Designing a nanobody against a cupin type-2 domain protein

The target was a cupin type-2 domain-containing protein from the Patescibacteria group.

Target sequence: MSDYIKDKKIFDNKLASCYVYWLKPGGVEKKHYHHALEIEYVLKGNCQTHKQGRFYMYKKGQIHEVINNSKNPLVFICLTIPQENDQNTIYV

Starting nanobody (numbered sequentially along the chain): QVQLVESGGGLVQAGDSLRVSCAGSGFTFSNYILGWFRQAPGKEREFVASISRRGMIFYADSVRGRFTISRDNAESMMYLQMNSLKPEDTAVYYCAAQRIRYIDDDPGDEYDYWGQGTQVTVSS

Predicted starting complex, target first:
């Protein structure tokens, strides 16, 4: 079974969504935005878009992406306020 | 009742493009990691591409740059656009879905649901 991308839920309710994402080398998250505040914290890995131990905050409507161009996994916590769903996440 | 149904397979020539589709029913698409797998006769099923709930994408090396995975959660559809097809791409293509679990649940990144497959044949 492939483990190239992982999504694990910490919690997900009407107040907020919180997930941990594992993105192996060569993985990408295409440009998107939310009608929500998003905060990311990098647990492990360094890549074109993200550095270990750093917070990244994206305001409502701010386009962002994740590009793991490194040779190591990228692991980050992602908190979205309010709850993330198909109606408040828009792909570019 | 969860169902995944592939469509769009067929016979094409090397260098051609083909788009296969996966229709999902009986579940909320956005709660799942989705993937494409393929199996050629006499070979093990192999990973092709995966796309997370939020659109994070990973491709097998053999298809990177030629294939494009996408998902449309509102229509419960997943797609695989296959360009520059080679005879080596001949296989039954399966879509699959993996339920996103809590971080402290049991390990296992296995796909829970599988379609019946659609045949793609690339002649030289």
């Amino acid at each position: 079974m492939s483990d190239y991308i992982k999504d694990k839920k910490i919690f997900d309710n009407k107040l907020a969504s919180c997930y941990v994402y594992w993105l192996k080398p060569g993985g990408v998250e295409k440009k998107h935005y939310h009608h929500a505040l998003e905060i990311e914290y990098v647990l492990k890995g360094n890549c074109q878009t993200h550095k270990q131990g750093r917070f990244y905050m994206y305001k409502k409507g701010q386009i962002h992406e994740v590009i793991n161009n490194s040779k190591n996994p990228l692991v980050f916590i992602c908190l979205t306020i309010p709850q993330e769903n198909d109606q408040n996440t828009i792909y570019v | 009742q969860v169902q995944l149904v592939e469509s769009g397979g067929g016979l094409v020539q090397a260098g051609d493009s083909l788009r296969v589709s996966c229709a999902g029913s009986g579940f909320t698409f956005s709660n799942y990691i989705l993937g494409w797998f393929r199996q050629a006769p006499g070979k093990e099923r192999e990973f092709v591409a995966s796309i997370s709930r939020r659109g994070m994408i990973f491709y097998a090396d053999s298809v990177r740059g030629r294939f494009t995975i996408s998902r449309d959660n509102a229509e419960s559809m997943m797609y695989l656009q296959m360009n520059s097809l080679k005879p080596e791409d001949t296989a039954v293509y399966y879509c699959a879905a993996q339920r996103i679990r809590y971080i402290d649940d049991d390990p296992g990144d296995e796909y829970d649901y599988w379609g019946q497959g659609t045949q793609v044949t690339v002649s030289s």

All structures and binding effects here were computed, and none was tested experimentally.

Step 1. Ile33Thr in CDR1, with Arg101Gly and Tyr102Asn in CDR3, was thought to leave the nanobody less able to bind. Ile33 had rested against target Lys6 and Asp7, Arg101 had paired backbones with target Lys9, and Tyr102 had covered target Lys9 and Ile10. The variant could not be placed reliably, so lost nonpolar surface and a floppier loop were only possible explanations.

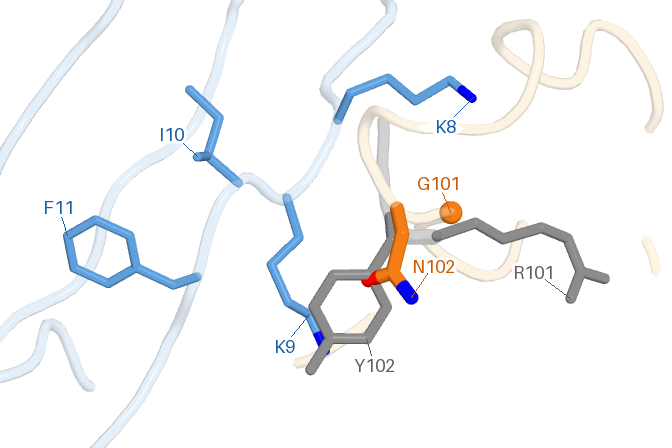
Tyr102Asn and Arg101Gly near target Lys9 and Ile10, with old side chains gray, new ones orange and target residues blue. Each close-up shows one of several predicted models, with close polar atoms joined by dashes; the description keeps to bonds found in a majority of the models.

Step 2. The Ser50Met and Ser52Trp variant in CDR2, set against the current lead (still the starting design), was a far weaker predicted binder. Ser50 had grazed target Tyr4 and Ile5, and Ser52 target Ile5 and Asp7. No dependable bound structure emerged, perhaps because the much larger side chains did not fit.

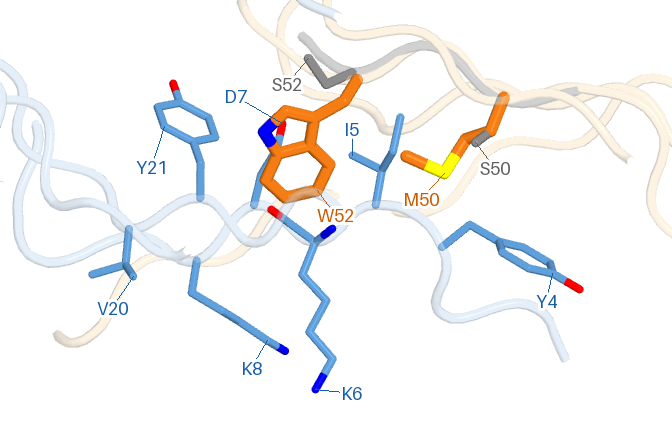
Ser52Trp and Ser50Met laid onto the earlier design's pose, near target Tyr4, Ile5 and Asp7.

Step 3. Per the model, binding after Tyr102Asp and Ile103Leu in CDR3 moved downward. Ile103 had touched target Lys8, Ile10 and Val20 and paired backbones with Lys9. The new binding geometry was uncertain, though trading an aromatic ring for a charge beside target Ile10 was the more drastic replacement.

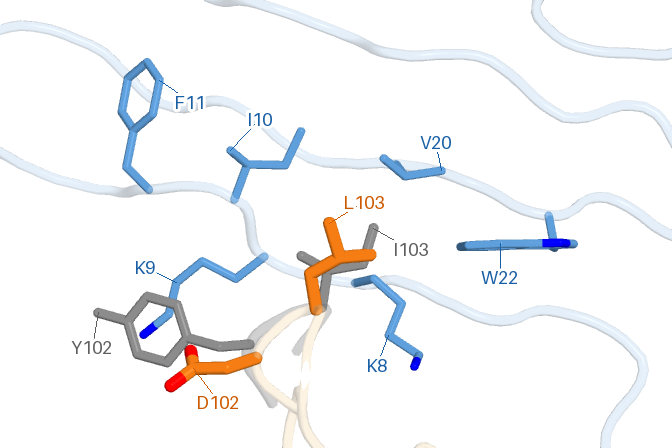
Ile103Leu and Tyr102Asp near target Lys9, Ile10 and Val20.

Step 4. The variant with Phe58Leu in CDR2 and Tyr102Val and Asp109Glu in CDR3 showed poorer predicted binding. Phe58 had lain against target Tyr4, Ile5 and Gly26, while Asp109 had formed salt bridges with target Lys6 and Lys8. Without a trustworthy complex, the loss could not be traced to any one replacement.

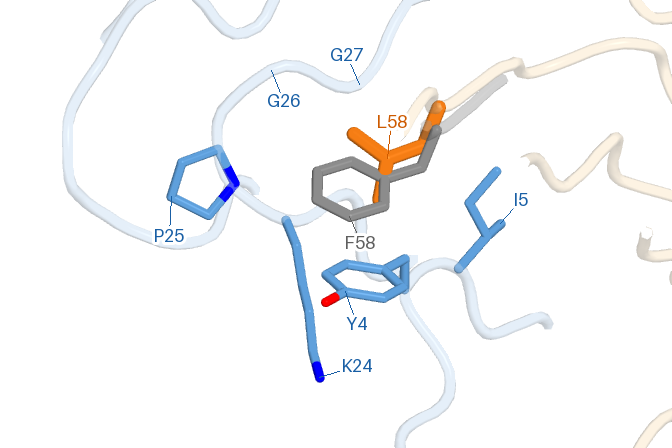
Phe58Leu near target Tyr4, Ile5 and Gly26.

Step 5. Probably, Gly55Asn and Ile57Val in CDR2 left the nanobody binding more tightly, and this variant became the current lead. Asn55 settled against target Tyr91, which glycine had only brushed, and binder Arg53 gained a hydrogen bond to target Tyr21. These gains may have outweighed losing the backbone pairing of position 57 with target Val28 and the salt bridge from binder Asp109 to target Lys8.

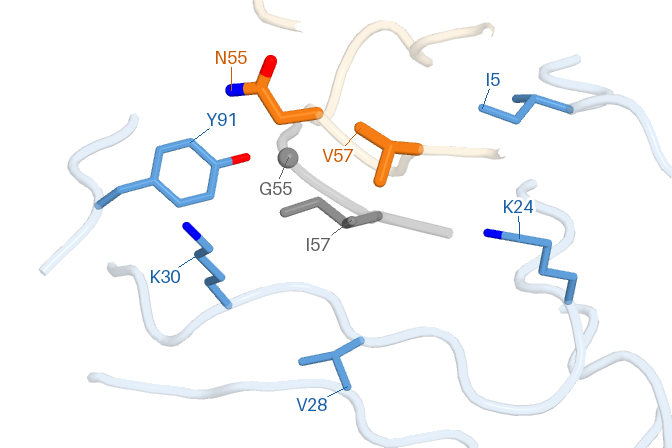
Ile57Val and Gly55Asn near target Val28 and Tyr91.

Step 6. Arg99Glu and Asp112Glu in CDR3 were thought to leave the nanobody about as able to bind, and were not kept. Neither position made lasting contact with the target before or after, which probably explained why even a charge reversal mattered little.

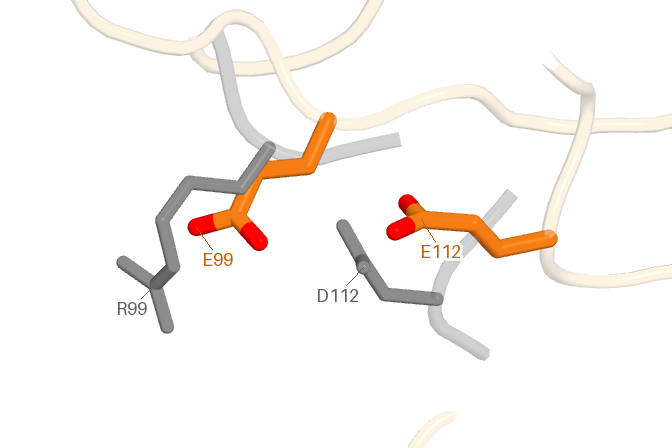
Arg99Glu and Asp112Glu, with no target residue close enough to be drawn.

Step 7. The variant with Ile33Leu in CDR1, Ser52Gly and Phe58Leu in CDR2 and Asp104Leu in CDR3 was a stronger predicted binder than the current lead, and replaced it. Leu33 still met target Lys6 and Asp7, Leu58 still covered target Tyr4 and Ile5, and position 104 stayed off the interface. Gly52 eased away from target Ile5, possibly making room for binder Arg53, which gave up a salt bridge to target Asp12 but gained contact with Asp7 and a hydrogen bond to Tyr19. Binder Asp106 also formed a salt bridge with target Lys8. No single replacement could be credited.

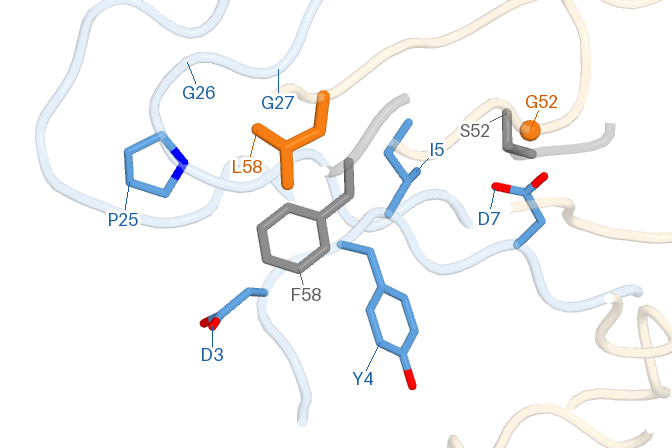
Phe58Leu and Ser52Gly near target Tyr4, Ile5 and Asp7.

Step 8. Per the model, binding after Ser50Asp and Met56Val in CDR2 and Asp109Glu in CDR3 moved sharply downward. Asp50 brought a charge against target Tyr4. Val56 no longer reached target Tyr21 and Phe76, rings well suited to methionine's long, flexible side chain. Glu109 lost aspartate's salt bridge to target Lys6 despite keeping the charge, suggesting that geometry mattered too.

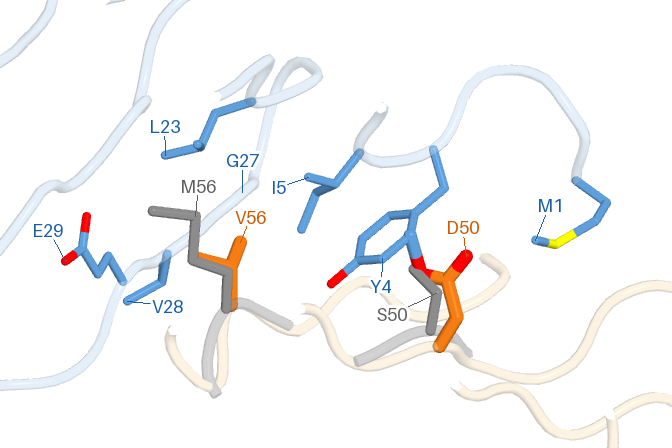
Met56Val and Ser50Asp near target Tyr4, Leu23 and Glu29.

Step 9. The CDR3 variant with Ile100Val, Tyr102Arg, Asp109Asn and Tyr111Phe showed poorer predicted binding. Val100 kept its contacts with target Asp7 and Tyr19, but Arg102 lost target Ile10 and put a positive charge beside Lys9. Neutral Asn109 gave up the salt bridge to target Lys6, and Phe111 only skimmed target Tyr4. Less favorable electrostatics along this lysine-rich strand were a plausible cause.

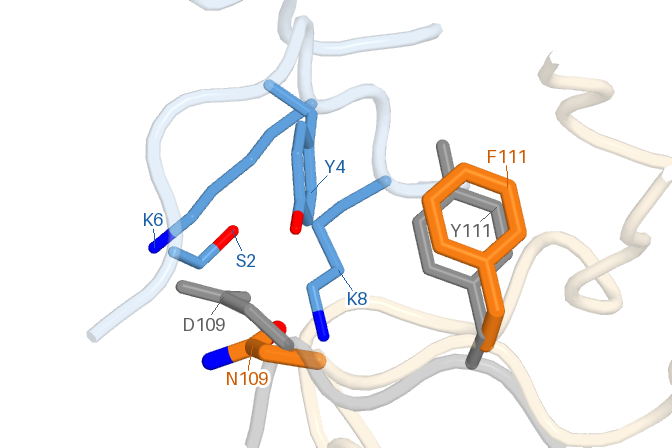
Asp109Asn and Tyr111Phe near target Tyr4, Lys6 and Lys8.

Step 10. Probably, Arg53Phe and Met56Tyr in CDR2, with Asp109Met and Glu110Tyr in CDR3, left the nanobody binding far less tightly. Arg53 had hydrogen-bonded to target Tyr19 and Tyr21 and formed a salt bridge with Glu84, none of which a phenylalanine ring could do. Met56 and Asp109 had also been well engaged, while Glu110 had hardly reached target Tyr4. The model found no convincing placement, leaving the individual costs unknown.

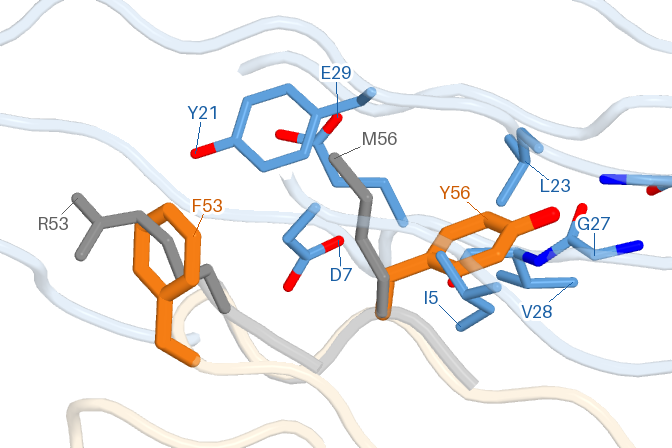
Arg53Phe and Met56Tyr laid onto the earlier design's pose, near target Asp7, Tyr21 and Glu29.

Step 11. Val57Ile in CDR2, with Ile103Leu and Tyr111Phe in CDR3, was thought to leave the nanobody better able to bind, giving a new current lead. The restored Ile57 reached target Lys30 and kept the backbone pairing with Val28 that valine had by then recovered. Leu103 exchanged target Val20 for Trp22 while holding Lys8 and Lys9, and Phe111 stayed against target Tyr4. Better nonpolar fit may have helped. Both CDR3 replacements had appeared in losing variants, a reminder that grouped outcomes can mislead.

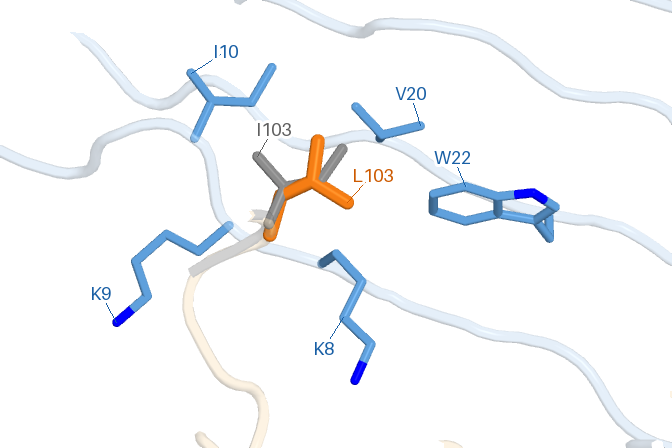
Ile103Leu near target Lys8, Val20 and Trp22.

Step 12. The Arg101Gln, Tyr102Asp and Pro107Glu variant in CDR3, set against the current lead, was a weaker predicted binder. Gln101 added a hydrogen bond to target Lys8, Asp102 formed a salt bridge with target Lys9, and position 107 remained out of contact. These polar gains apparently did not make up for losing the ring against target Ile10 and binder Arg53's hydrogen bond to target Tyr19.

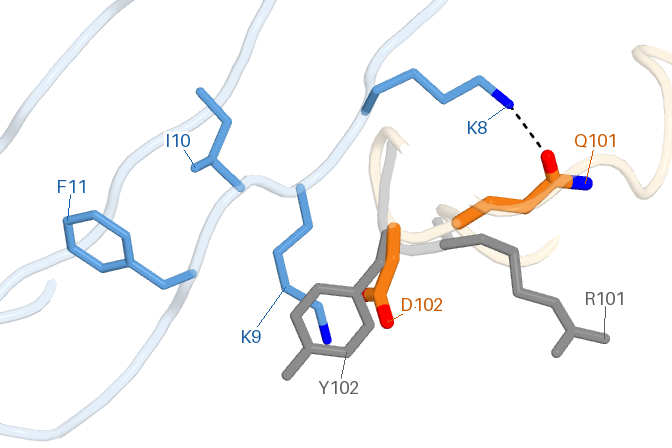
Arg101Gln and Tyr102Asp near target Lys8, Lys9 and Ile10.

Step 13. Per the model, binding after Ile57Phe in CDR2 and Arg101Leu in CDR3 moved downward. Both positions kept their backbone hydrogen bonds, and Phe57 added packing against target Val28. Framework Asn73 lost its packing against target Asp86, but the contacts offered no clear explanation.

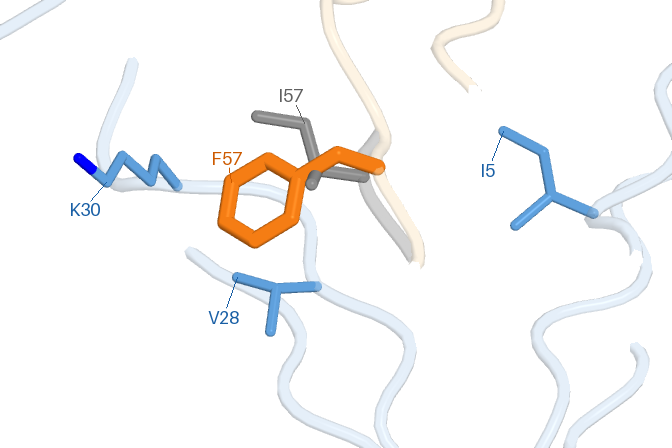
Ile57Phe near target Ile5, Val28 and Lys30.

Step 14. The Ile100Tyr, Tyr102Phe and Pro107Asp variant in CDR3 showed essentially unchanged predicted binding and was set aside. Tyr100 kept target Asp7 but lost Tyr19, Phe102 kept target Lys9 but lost Ile10, and position 107 stayed clear. Binder Arg53 gained a salt bridge to target Asp12 as binder Asp106 lost its own to Lys8. The result suggested that an aromatic ring at 102 mattered more than its hydroxyl or the Ile10 contact itself.

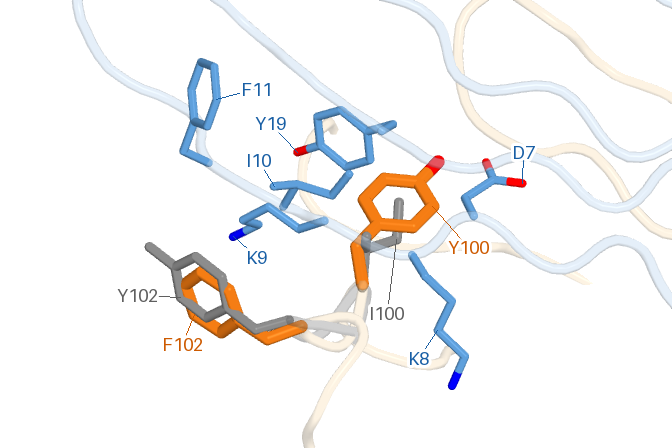
Ile100Tyr and Tyr102Phe near target Asp7, Lys9, Ile10 and Tyr19.

Step 15. Probably, Ile51Ala in CDR2, with Arg101Tyr, Tyr102Asp and Phe111Leu in CDR3, left the nanobody binding much less tightly. Tyr101 kept the backbone pairing with target Lys9, and Asp102 again formed a salt bridge there. However, Leu111 lost target Tyr4, Ala51 lost a faint touch on target Ile5, and binder Arg53 let go of target Asp7 and its hydrogen bond to Tyr19. Both loops appeared to have been disturbed.

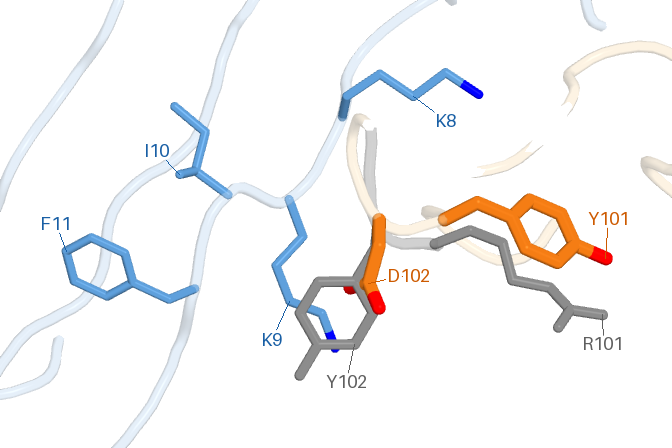
Arg101Tyr and Tyr102Asp near target Lys9 and Ile10.

Step 16. Asn55Gly in CDR2 and Tyr102Asp in CDR3 were thought to leave the nanobody far less able to bind. Glycine gave up the close contact with target Tyr91, although binder Arg54 regained a backbone hydrogen bond there. Asp102 once more traded ring packing for a salt bridge to target Lys9, and binder Arg53 loosened from target Asp7 and Tyr19. Together with step 5, this supported a role for Asn55 without isolating it.

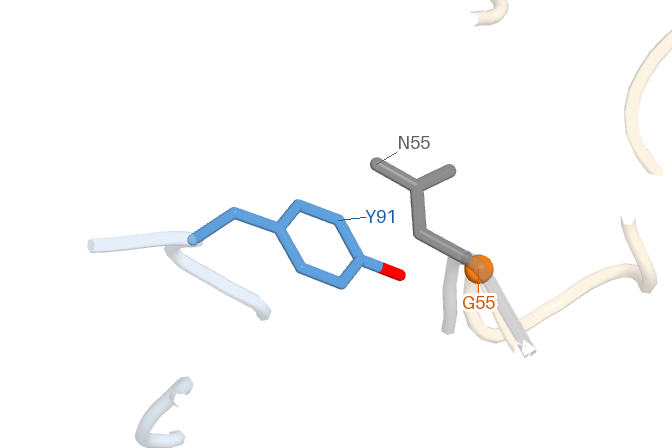
Asn55Gly beside target Tyr91.

Step 17. The variant with Asn55Gly in CDR2 and Arg101Gln and Leu103Gly in CDR3, set against the current lead, was a far weaker predicted binder. The backbone pairings with target Lys9 survived, and Gln101 touched Lys8. But the glycines surrendered packing against target Tyr91, Lys8 and Trp22, and binder Arg53 again lost target Asp7 and its hydrogen bond to Tyr19. Backbone pairing alone seemed insufficient.

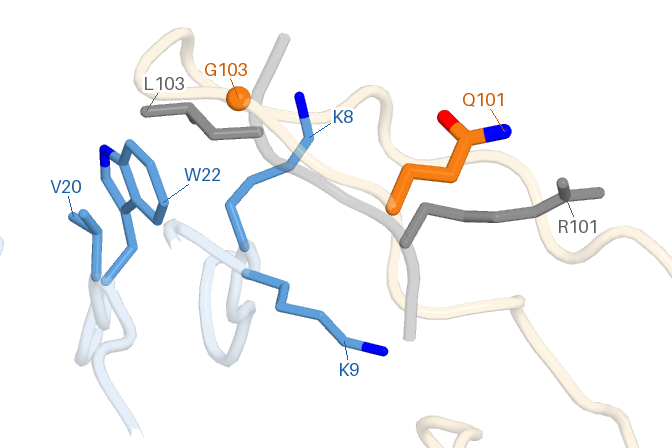
Leu103Gly and Arg101Gln near target Lys8, Lys9 and Trp22.

The best design overall came from step 11 and carried Ile33Leu, Ser52Gly, Gly55Asn, Phe58Leu, Ile103Leu, Asp104Leu and Tyr111Phe. It was predicted to bind far better than the starting nanobody, with moderate confidence in the modeled interface.

Final sequence: QVQLVESGGGLVQAGDSLRVSCAGSGFTFSNYLLGWFRQAPGKEREFVASIGRRNMILYADSVRGRFTISRDNAESMMYLQMNSLKPEDTAVYYCAAQRIRYLLDDPGDEFDYWGQGTQVTVSS

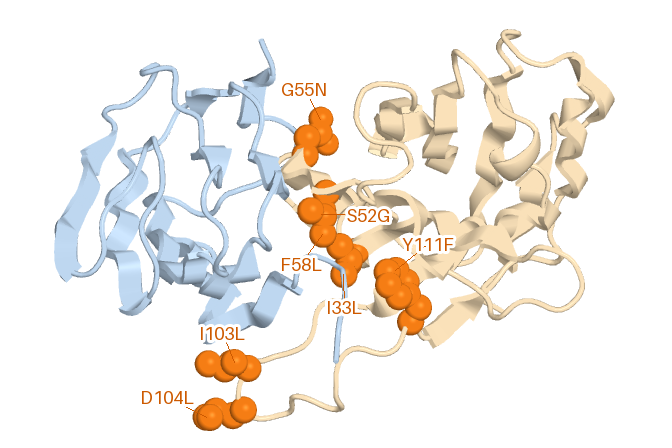
The whole final complex, with the target pale blue, the binder pale orange and side chains that differ from the start as orange spheres.

Although every replacement was tested in combination, the predictions favored a consistent pattern. In CDR2, they favored Arg53 against target Asp7, Tyr19, Tyr21 and Glu84, and retained Arg54 against the acidic Glu29, Glu38 and Glu84. Around these went a tiny residue at 52, asparagine at 55 against target Tyr91, methionine at 56 reaching target Tyr21 and Phe76, and isoleucine at 57 pairing backbones with target Val28. Nonpolar side chains at binder positions 37, 47, 58 and 111 surrounded target Tyr4.

In CDR3, the predictions favored backbone pairing with target Lys9 through Arg101 and Leu103, an aromatic ring at 102, leucine's reach to target Trp22, and aspartates at 106 and 109 for target Lys8 and Lys6. They argued against bulk at 50 and 52, glycine at 55 or 103, and replacing Arg53, Met56, Arg101 or Asp109. Every variant without a ring at 102 also fared worse, even when it gained a salt bridge there.